# Editing a minibinder against a flavin reductase-like protein

The target was a flavin reductase-like domain-containing protein from *Pseudobutyrivibrio*, possibly a single domain of it. Its binding site combined a helical surface, where hydrophobic and polar side chains mingled, with a largely polar region of strands and loops.

Target sequence: MHTFQPYPIDMLEWNPIQKVADEGIAIVAEADGVVNAMSSHNGGVGHMWGKNVVYGFLRNTRYTKELLDRSEYFSACFFDMNDKNNVQLMKVLDQLSGRNEDKLKLCHVNIEHALNAPYIDEANFIILCRKIAAVPMTENTILDEKILTENYTAKHLDDFHTMYIGEILDIRAR

Starting 64-residue minibinder: SLDELLALDDPQELKDYYQENLEPEDGTAADLSEDGGVDSPQGRRIIAAAREIKADVAELRARQ

All structures and outcomes here were predicted by a model and, though plausible, remain untested by experiment.

At the start, I53 and L60 in the binder's third helix lay against a patch that included target V92, L96, L106 and C107. The loop after the binder's second helix reached toward target S40, R59 and R62. Each mutant was built from the best design so far and compared with it. Edits always refer to binder residues.

## Mutant 1: R63Q

Binder R63, near the end of the third helix, hydrogen-bonded to target N85 and rested against H108. Glutamine left predicted binding about the same. It kept the contact with target H108 but lost the hydrogen bond, which therefore seemed dispensable. The edit was set aside.

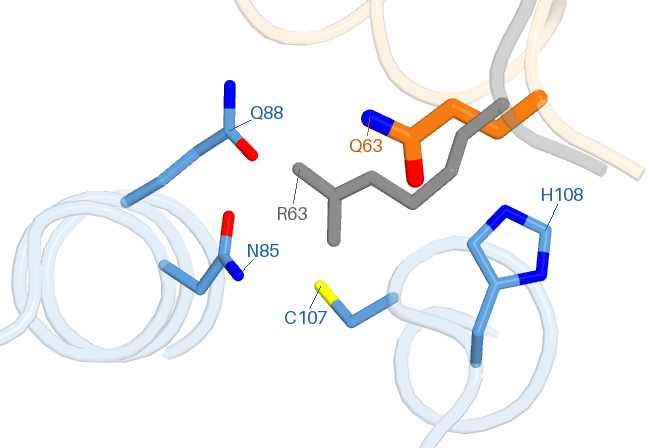
R63Q, with the old side chain in gray, the new one in orange and target N85, Q88, C107 and H108 in blue. These views use one predicted model apiece and draw its polar contacts as dashes; some don't hold up in repeat predictions, and the text doesn't count them.

## Mutant 2: L22Y

In the binder's loop, L22 lay against target Q95 and made a backbone hydrogen bond to target K155. The tyrosine mutant scored level with the starting design and was not kept. The ring preserved both contacts and reached target L96, but binder L2 lost its contact there, suggesting an even trade.

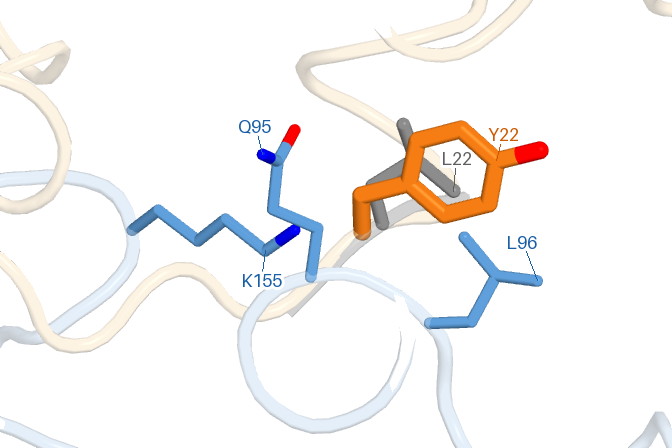
L22Y beside target Q95, L96 and K155.

## Mutant 3: E52A

Binder E52, on the third helix, formed a salt bridge with target K91. Trimming it to alanine was computed to be neutral, and glutamate stayed. Alanine made no lasting contact, but binder D56 also paired with target K91 and may have sufficed.

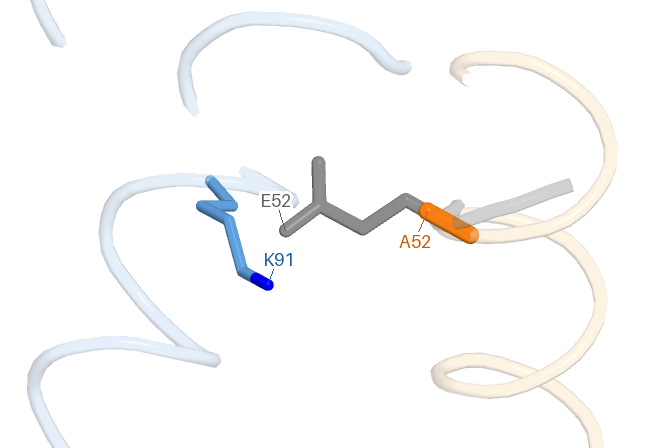
E52A with target K91.

## Mutant 4: T28S

T28 in the binder's loop had no consistent partner on the target. With serine, the modelled interface was essentially unchanged. Serine found no partner either, so the missing methyl group probably mattered little. The edit was not retained.

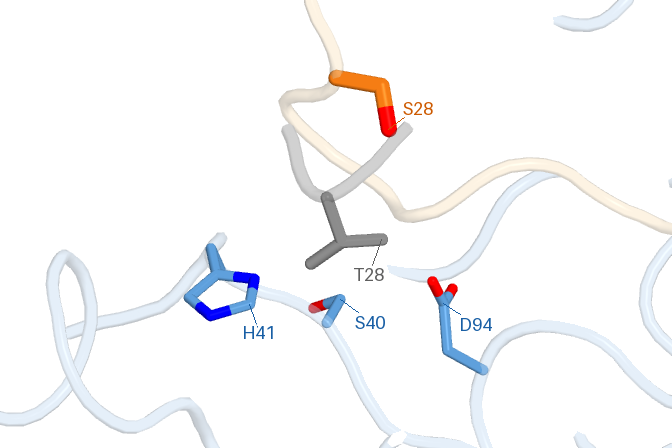
T28S with target S40, H41 and D94.

## Mutant 5: L22K/R61H

Binder L22 contacted target Q95 and K155, while R61 on the binder's third helix only grazed target L106. The double mutant scored far below the starting design and was discarded. It could not be placed reliably on the target, so contacts offered no explanation. A lysine near target K155 might have been repelled, but neither edit was tested alone.

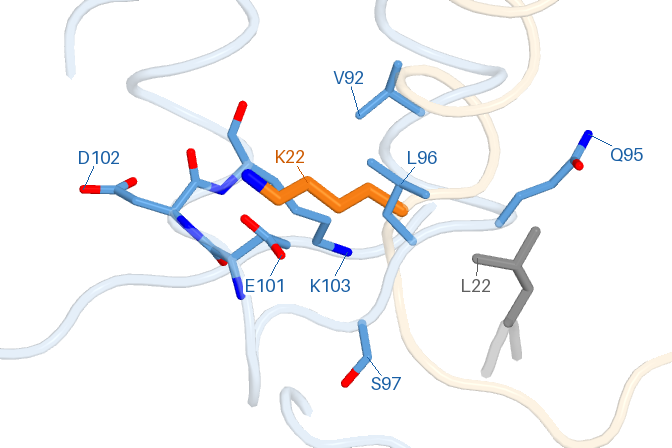
L22K, laid onto the earlier design's pose, with target V92, Q95, L96 and E101.

## Mutant 6: E25L/R61K

Binder loop residue E25 formed salt bridges with target R59 and R62 and also contacted S40, D94 and H161. Binder R61 skimmed target L106. Predicted binding hardly changed, and neither edit was kept. Leucine gave up the polar network to lie against target Q95, while lysine remained marginal. The glutamate's bonds may have barely repaid the cost of taking its charge out of water.

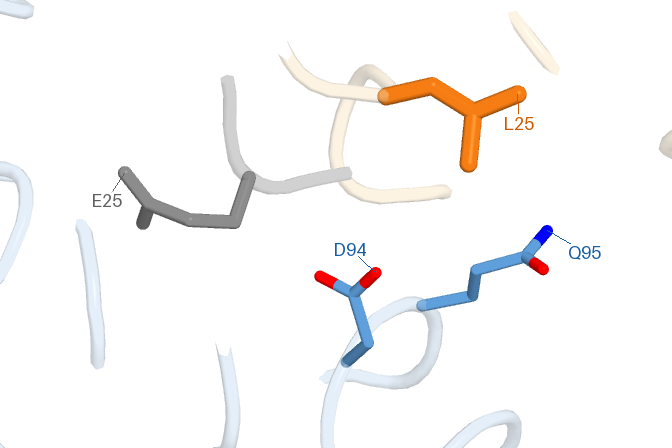
E25L near target D94 and Q95, with the old binder laid onto the new pose.

## Mutant 7: D26V

Binder D26 hydrogen-bonded from the loop to target N42. Valine was computed to be neither favorable nor unfavorable, so the starting design stood. The new side chain only brushed target H41 and D94, and binder E25 lost its salt bridge to target R62. Neither lost bond appeared essential.

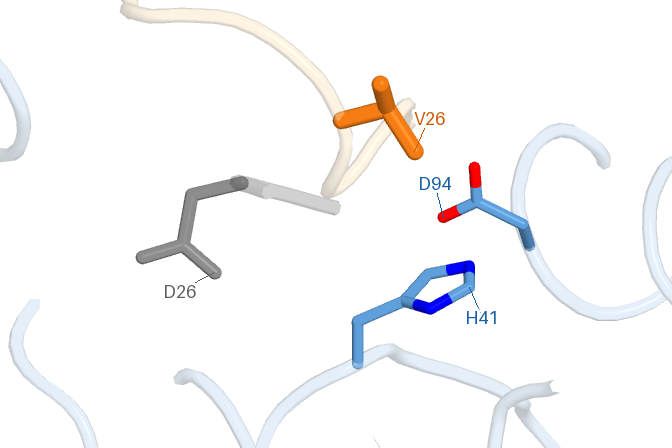
D26V near target H41 and D94, with the old binder laid onto the new pose.

## Mutant 8: E23Q/G27Y

In the binder's loop, E23 formed a salt bridge with target R62 and hydrogen bonds with R62, Q95 and S97, whereas binder G27 had no regular contact. The modelled interface improved, and this pair became the best design so far.

Binder Q23 kept only the backbone bonds to target R62 and Q95. The tyrosine lay against target R59 and L157, and its backbone bonded to R59, as did binder E25. A ring replacing flexible glycine could have added contact surface and steadied the loop, although the two edits' contributions were not separated.

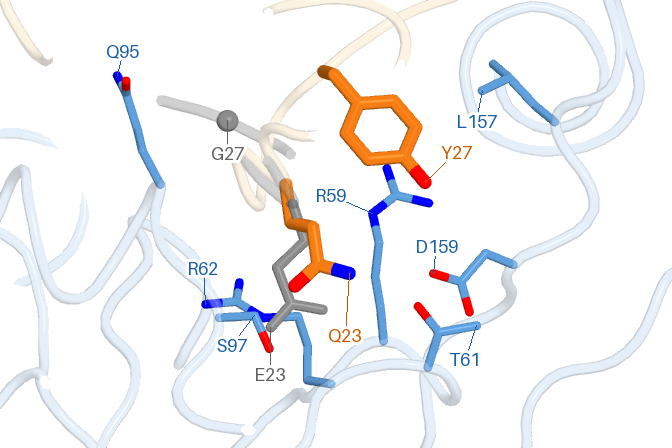
E23Q/G27Y among target R59, R62, Q95, S97 and L157.

## Mutant 9: E59Q

Binder E59, on the third helix, hydrogen-bonded to target Q88. Its amide counterpart scored about the same and was not adopted. Glutamine preserved that bond, suggesting that the contact did not require a negative charge.

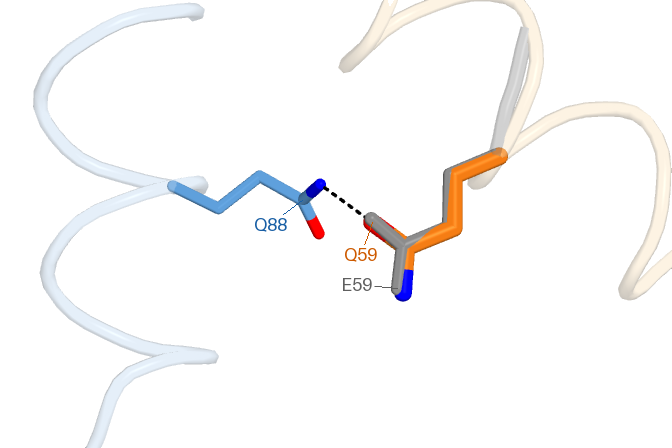
E59Q with target Q88.

## Mutant 10: E25D

Binder E25 now lay against target M38, S40 and R59, paired with R62, and hydrogen-bonded to R59, D94 and H161. Shortening it by one methylene group was predicted to strengthen binding, and E25D was carried forward with E23Q/G27Y.

Aspartate nestled against target M38, S40 and H161 and hydrogen-bonded to S40, N42 and H161, while its backbone still held R59 and D94. The salt bridge was gone. The shorter side chain probably placed its carboxylate better among the polar groups, a fit that neither glutamate nor leucine had offered.

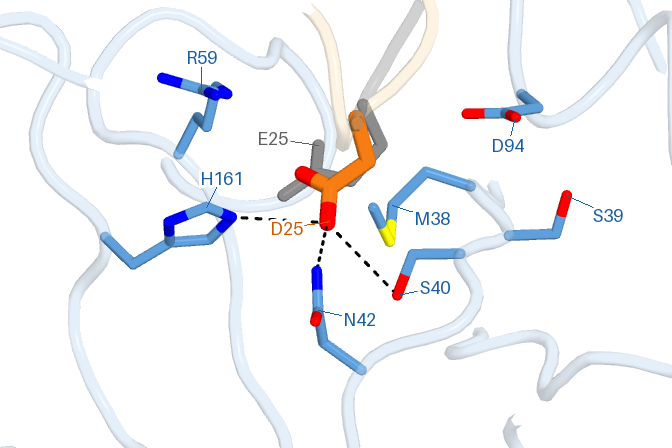
E25D among target M38, S40, N42, R59, D94 and H161.

## Mutant 11: Y27W/E59R

Binder Y27 now touched and hydrogen-bonded to both target R59 and D159, while binder E59 bonded to target Q88. The combination was computed to be unfavorable and was dropped. Tryptophan kept only the backbone bond to target R59, and the new arginine scarcely reached target Q88. Losing the tyrosine hydroxyl may have mattered, but either edit could have been responsible.

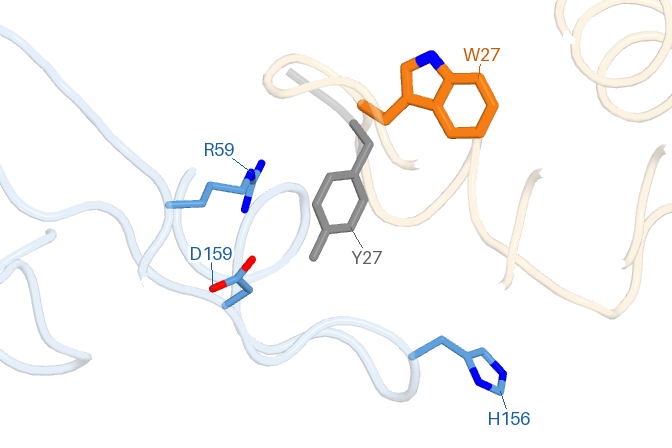
Y27W with target R59, H156 and D159.

## Mutant 12: E34F

E34 in the binder's loop formed a salt bridge with target K155. With phenylalanine, the modelled interface deteriorated sharply, so glutamate stayed. The ring found no stable partner, and binder D25 no longer lay against target H161. The charge pair had probably helped anchor the loop.

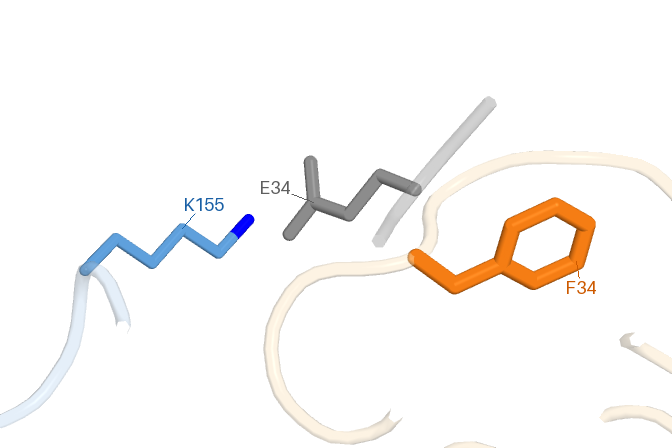
E34F with target K155.

## Mutant 13: E52I/V57Y

On the binder's third helix, E52 paired with target K91, and binder V57 lightly touched target L96 and L106. This mutant scored far below the best design so far and was rejected. Isoleucine hardly met target K91, tyrosine lay against target L106, and binder D25 lost part of its network. Since E52A had been neutral, the bulky tyrosine may have shifted the binder, though isoleucine could not be excluded as a cause.

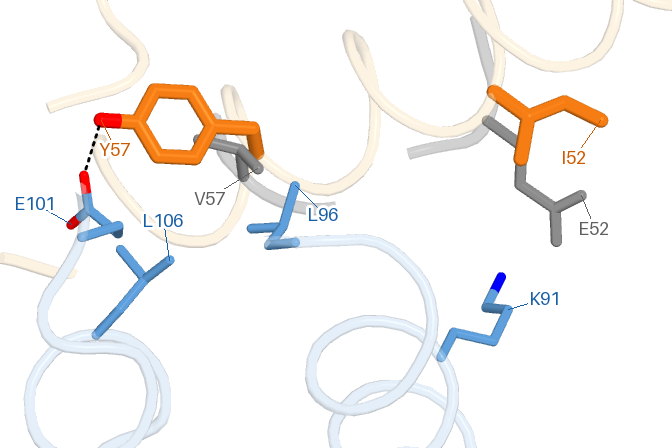
E52I/V57Y with target K91, L96, E101 and L106.

## Mutant 14: D25H/E34M

Binder D25 hydrogen-bonded to target S40, N42 and H161, and binder E34 paired with target K155. Replacing both acids was predicted to weaken binding greatly, and neither edit survived. Histidine lay against target Q95 instead, methionine had no lasting contact, and binder Y27 lost hold of target R59. Both edits plausibly loosened the loop, in unknown proportions.

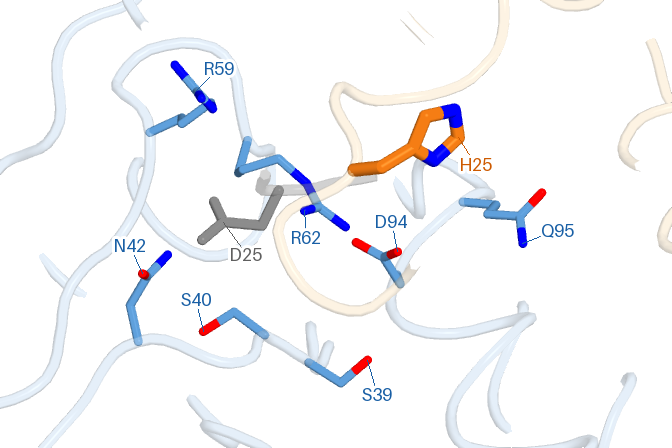
D25H with target S40, N42, R59, D94 and Q95.

## Mutant 15: L2E/T28S

Binder L2, on the first helix, rested on target L96 and E101, while binder T28 grazed target E150 and N151. The pair was computed to be strongly unfavorable and was abandoned. Glutamate moved to target L106 and H108, serine met target K155, and binder D25 lost contacts with target M38 and S40. T28S alone had been neutral earlier, so the likelier cause was an acid replacing leucine beside the target's hydrophobic L96 and acidic E101.

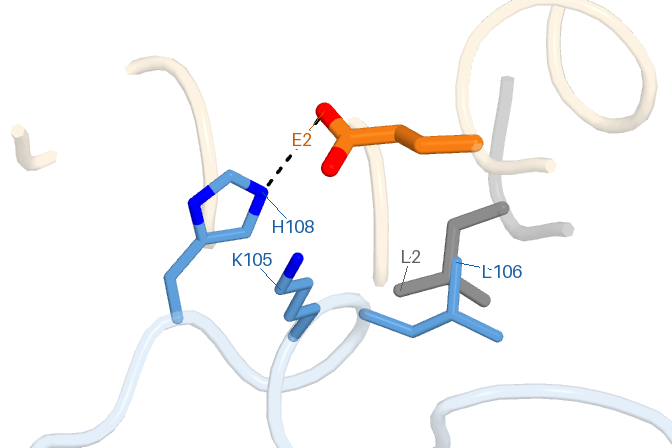
L2E near target K105, L106 and H108, with the old binder laid onto the new pose.

## Mutant 16: P24A

Binder P24 made only glancing contact with target D94 and Q95. The alanine mutant scored below the best design so far, so proline remained. Alanine was similarly peripheral, but neighboring binder D25 lost contacts with target M38 and S40. Proline restricts backbone rotation and probably helped hold the loop in shape.

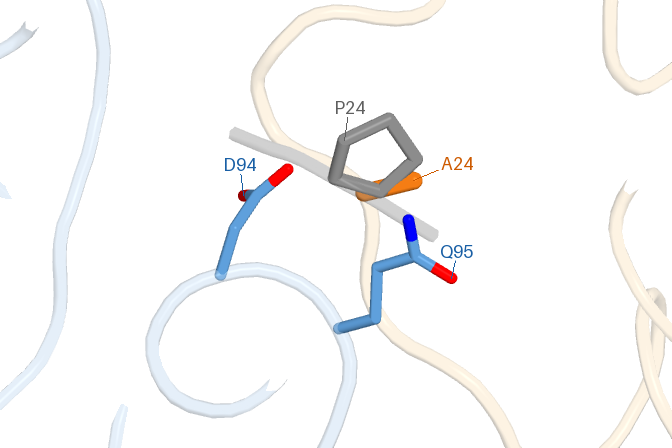
P24A beside target D94 and Q95.

## Mutant 17: L22N

By this stage, binder L22 contacted the target only through a backbone hydrogen bond to Q95. Asparagine was predicted to weaken binding and was not kept. It bonded to the backbone of target Q95, but the salt bridge between binder E34 and target K155 disappeared. A large, mostly nonpolar side chain may have supported the loop, consistent with the earlier tolerance of tyrosine.

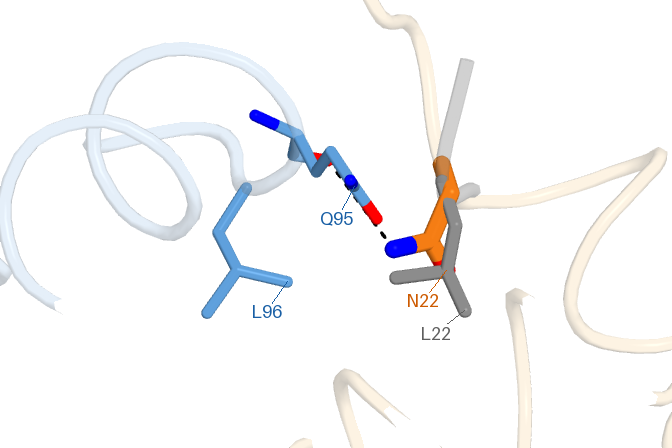
L22N beside target Q95 and L96.

## Mutant 18: L32E

L32 in the binder's loop brushed target K155 and H156. The modelled interface deteriorated with glutamate, and leucine was retained. The new side chain lay against target A154 without forming a salt bridge. Binder D25 lost contacts with target M38 and S40, and binder D26 approached the like-charged target D94, suggesting a costly rearrangement of the loop.

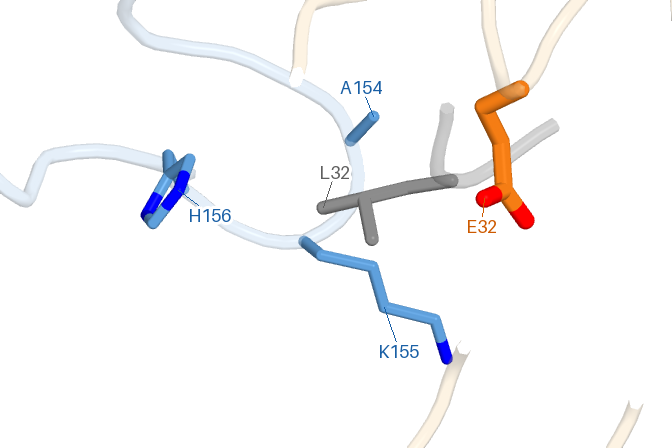
L32E with target A154, K155 and H156.

## Mutant 19: Q19E/L22A

Binder Q19, on the second helix, skimmed target H156, while the backbone of binder L22 bonded to target Q95. Together the edits were computed to be unfavorable and were dropped. Glutamate only grazed target K155, alanine scarcely met target Q95, and binder Y27 lost its backbone bond to target R59. This fitted a need for bulk at binder position 22, although Q19E may have contributed.

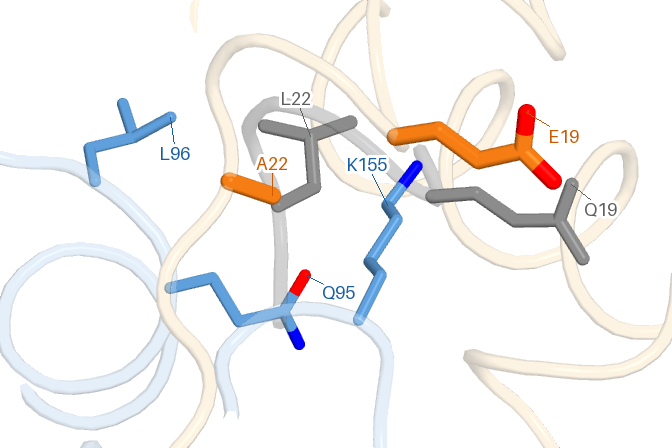
Q19E/L22A with target Q95, L96 and K155.

## The final design

The overall best design carried E23Q/E25D/G27Y. It scored far above the starting design, and its interface was predicted with confidence.

Final sequence: SLDELLALDDPQELKDYYQENLQPDDYTAADLSEDGGVDSPQGRRIIAAAREIKADVAELRARQ

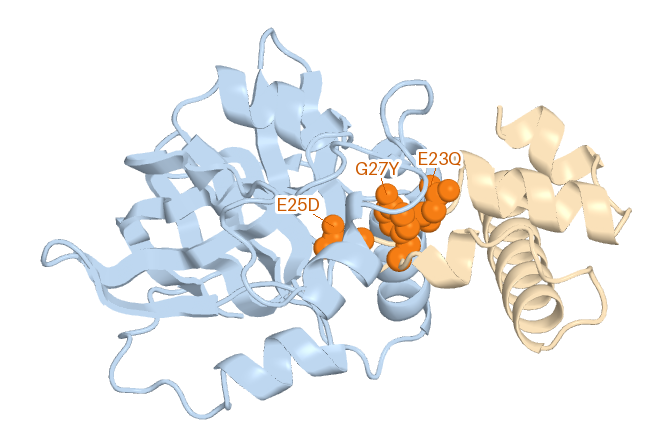
The final complex, with the target in pale blue, the binder in pale orange and the E23Q/E25D/G27Y side chains as orange spheres.

## What this target wants from a binder

The predictions favored a binder loop fitted closely to the target's polar region. At its center, aspartate at binder position 25 bonded to target S40, N42 and H161. Tyrosine at binder position 27, introduced together with Q23, engaged target R59 and D159, and glutamate at binder position 34 paired with target K155. Binder P24, L32 and a large, mostly nonpolar residue at position 22 appeared to support this arrangement despite little direct side-chain contact.

On the helical surface, the favored design kept hydrophobic binder L2, I53 and L60 against the patch around target V92, L96 and L106, with binder D56 bonding to target Q88 and K91. Of these binder residues, only L2 was ever edited. Binder positions 26, 28, 52, 59 and 63 each tolerated a single substitution without gain.

The predictions argued against an aromatic ring in place of binder E34, alanine at 24, asparagine at 22 and an acid at 32. With less certainty, because the edits came in pairs, they also disfavored an acid at binder position 2, lysine or alanine at 22, histidine at 25, tryptophan at 27 and a bulky ring at 57. Many unfavorable mutants disturbed binder D25 from a distance, so the predictions favored preserving its fit wherever an edit was made.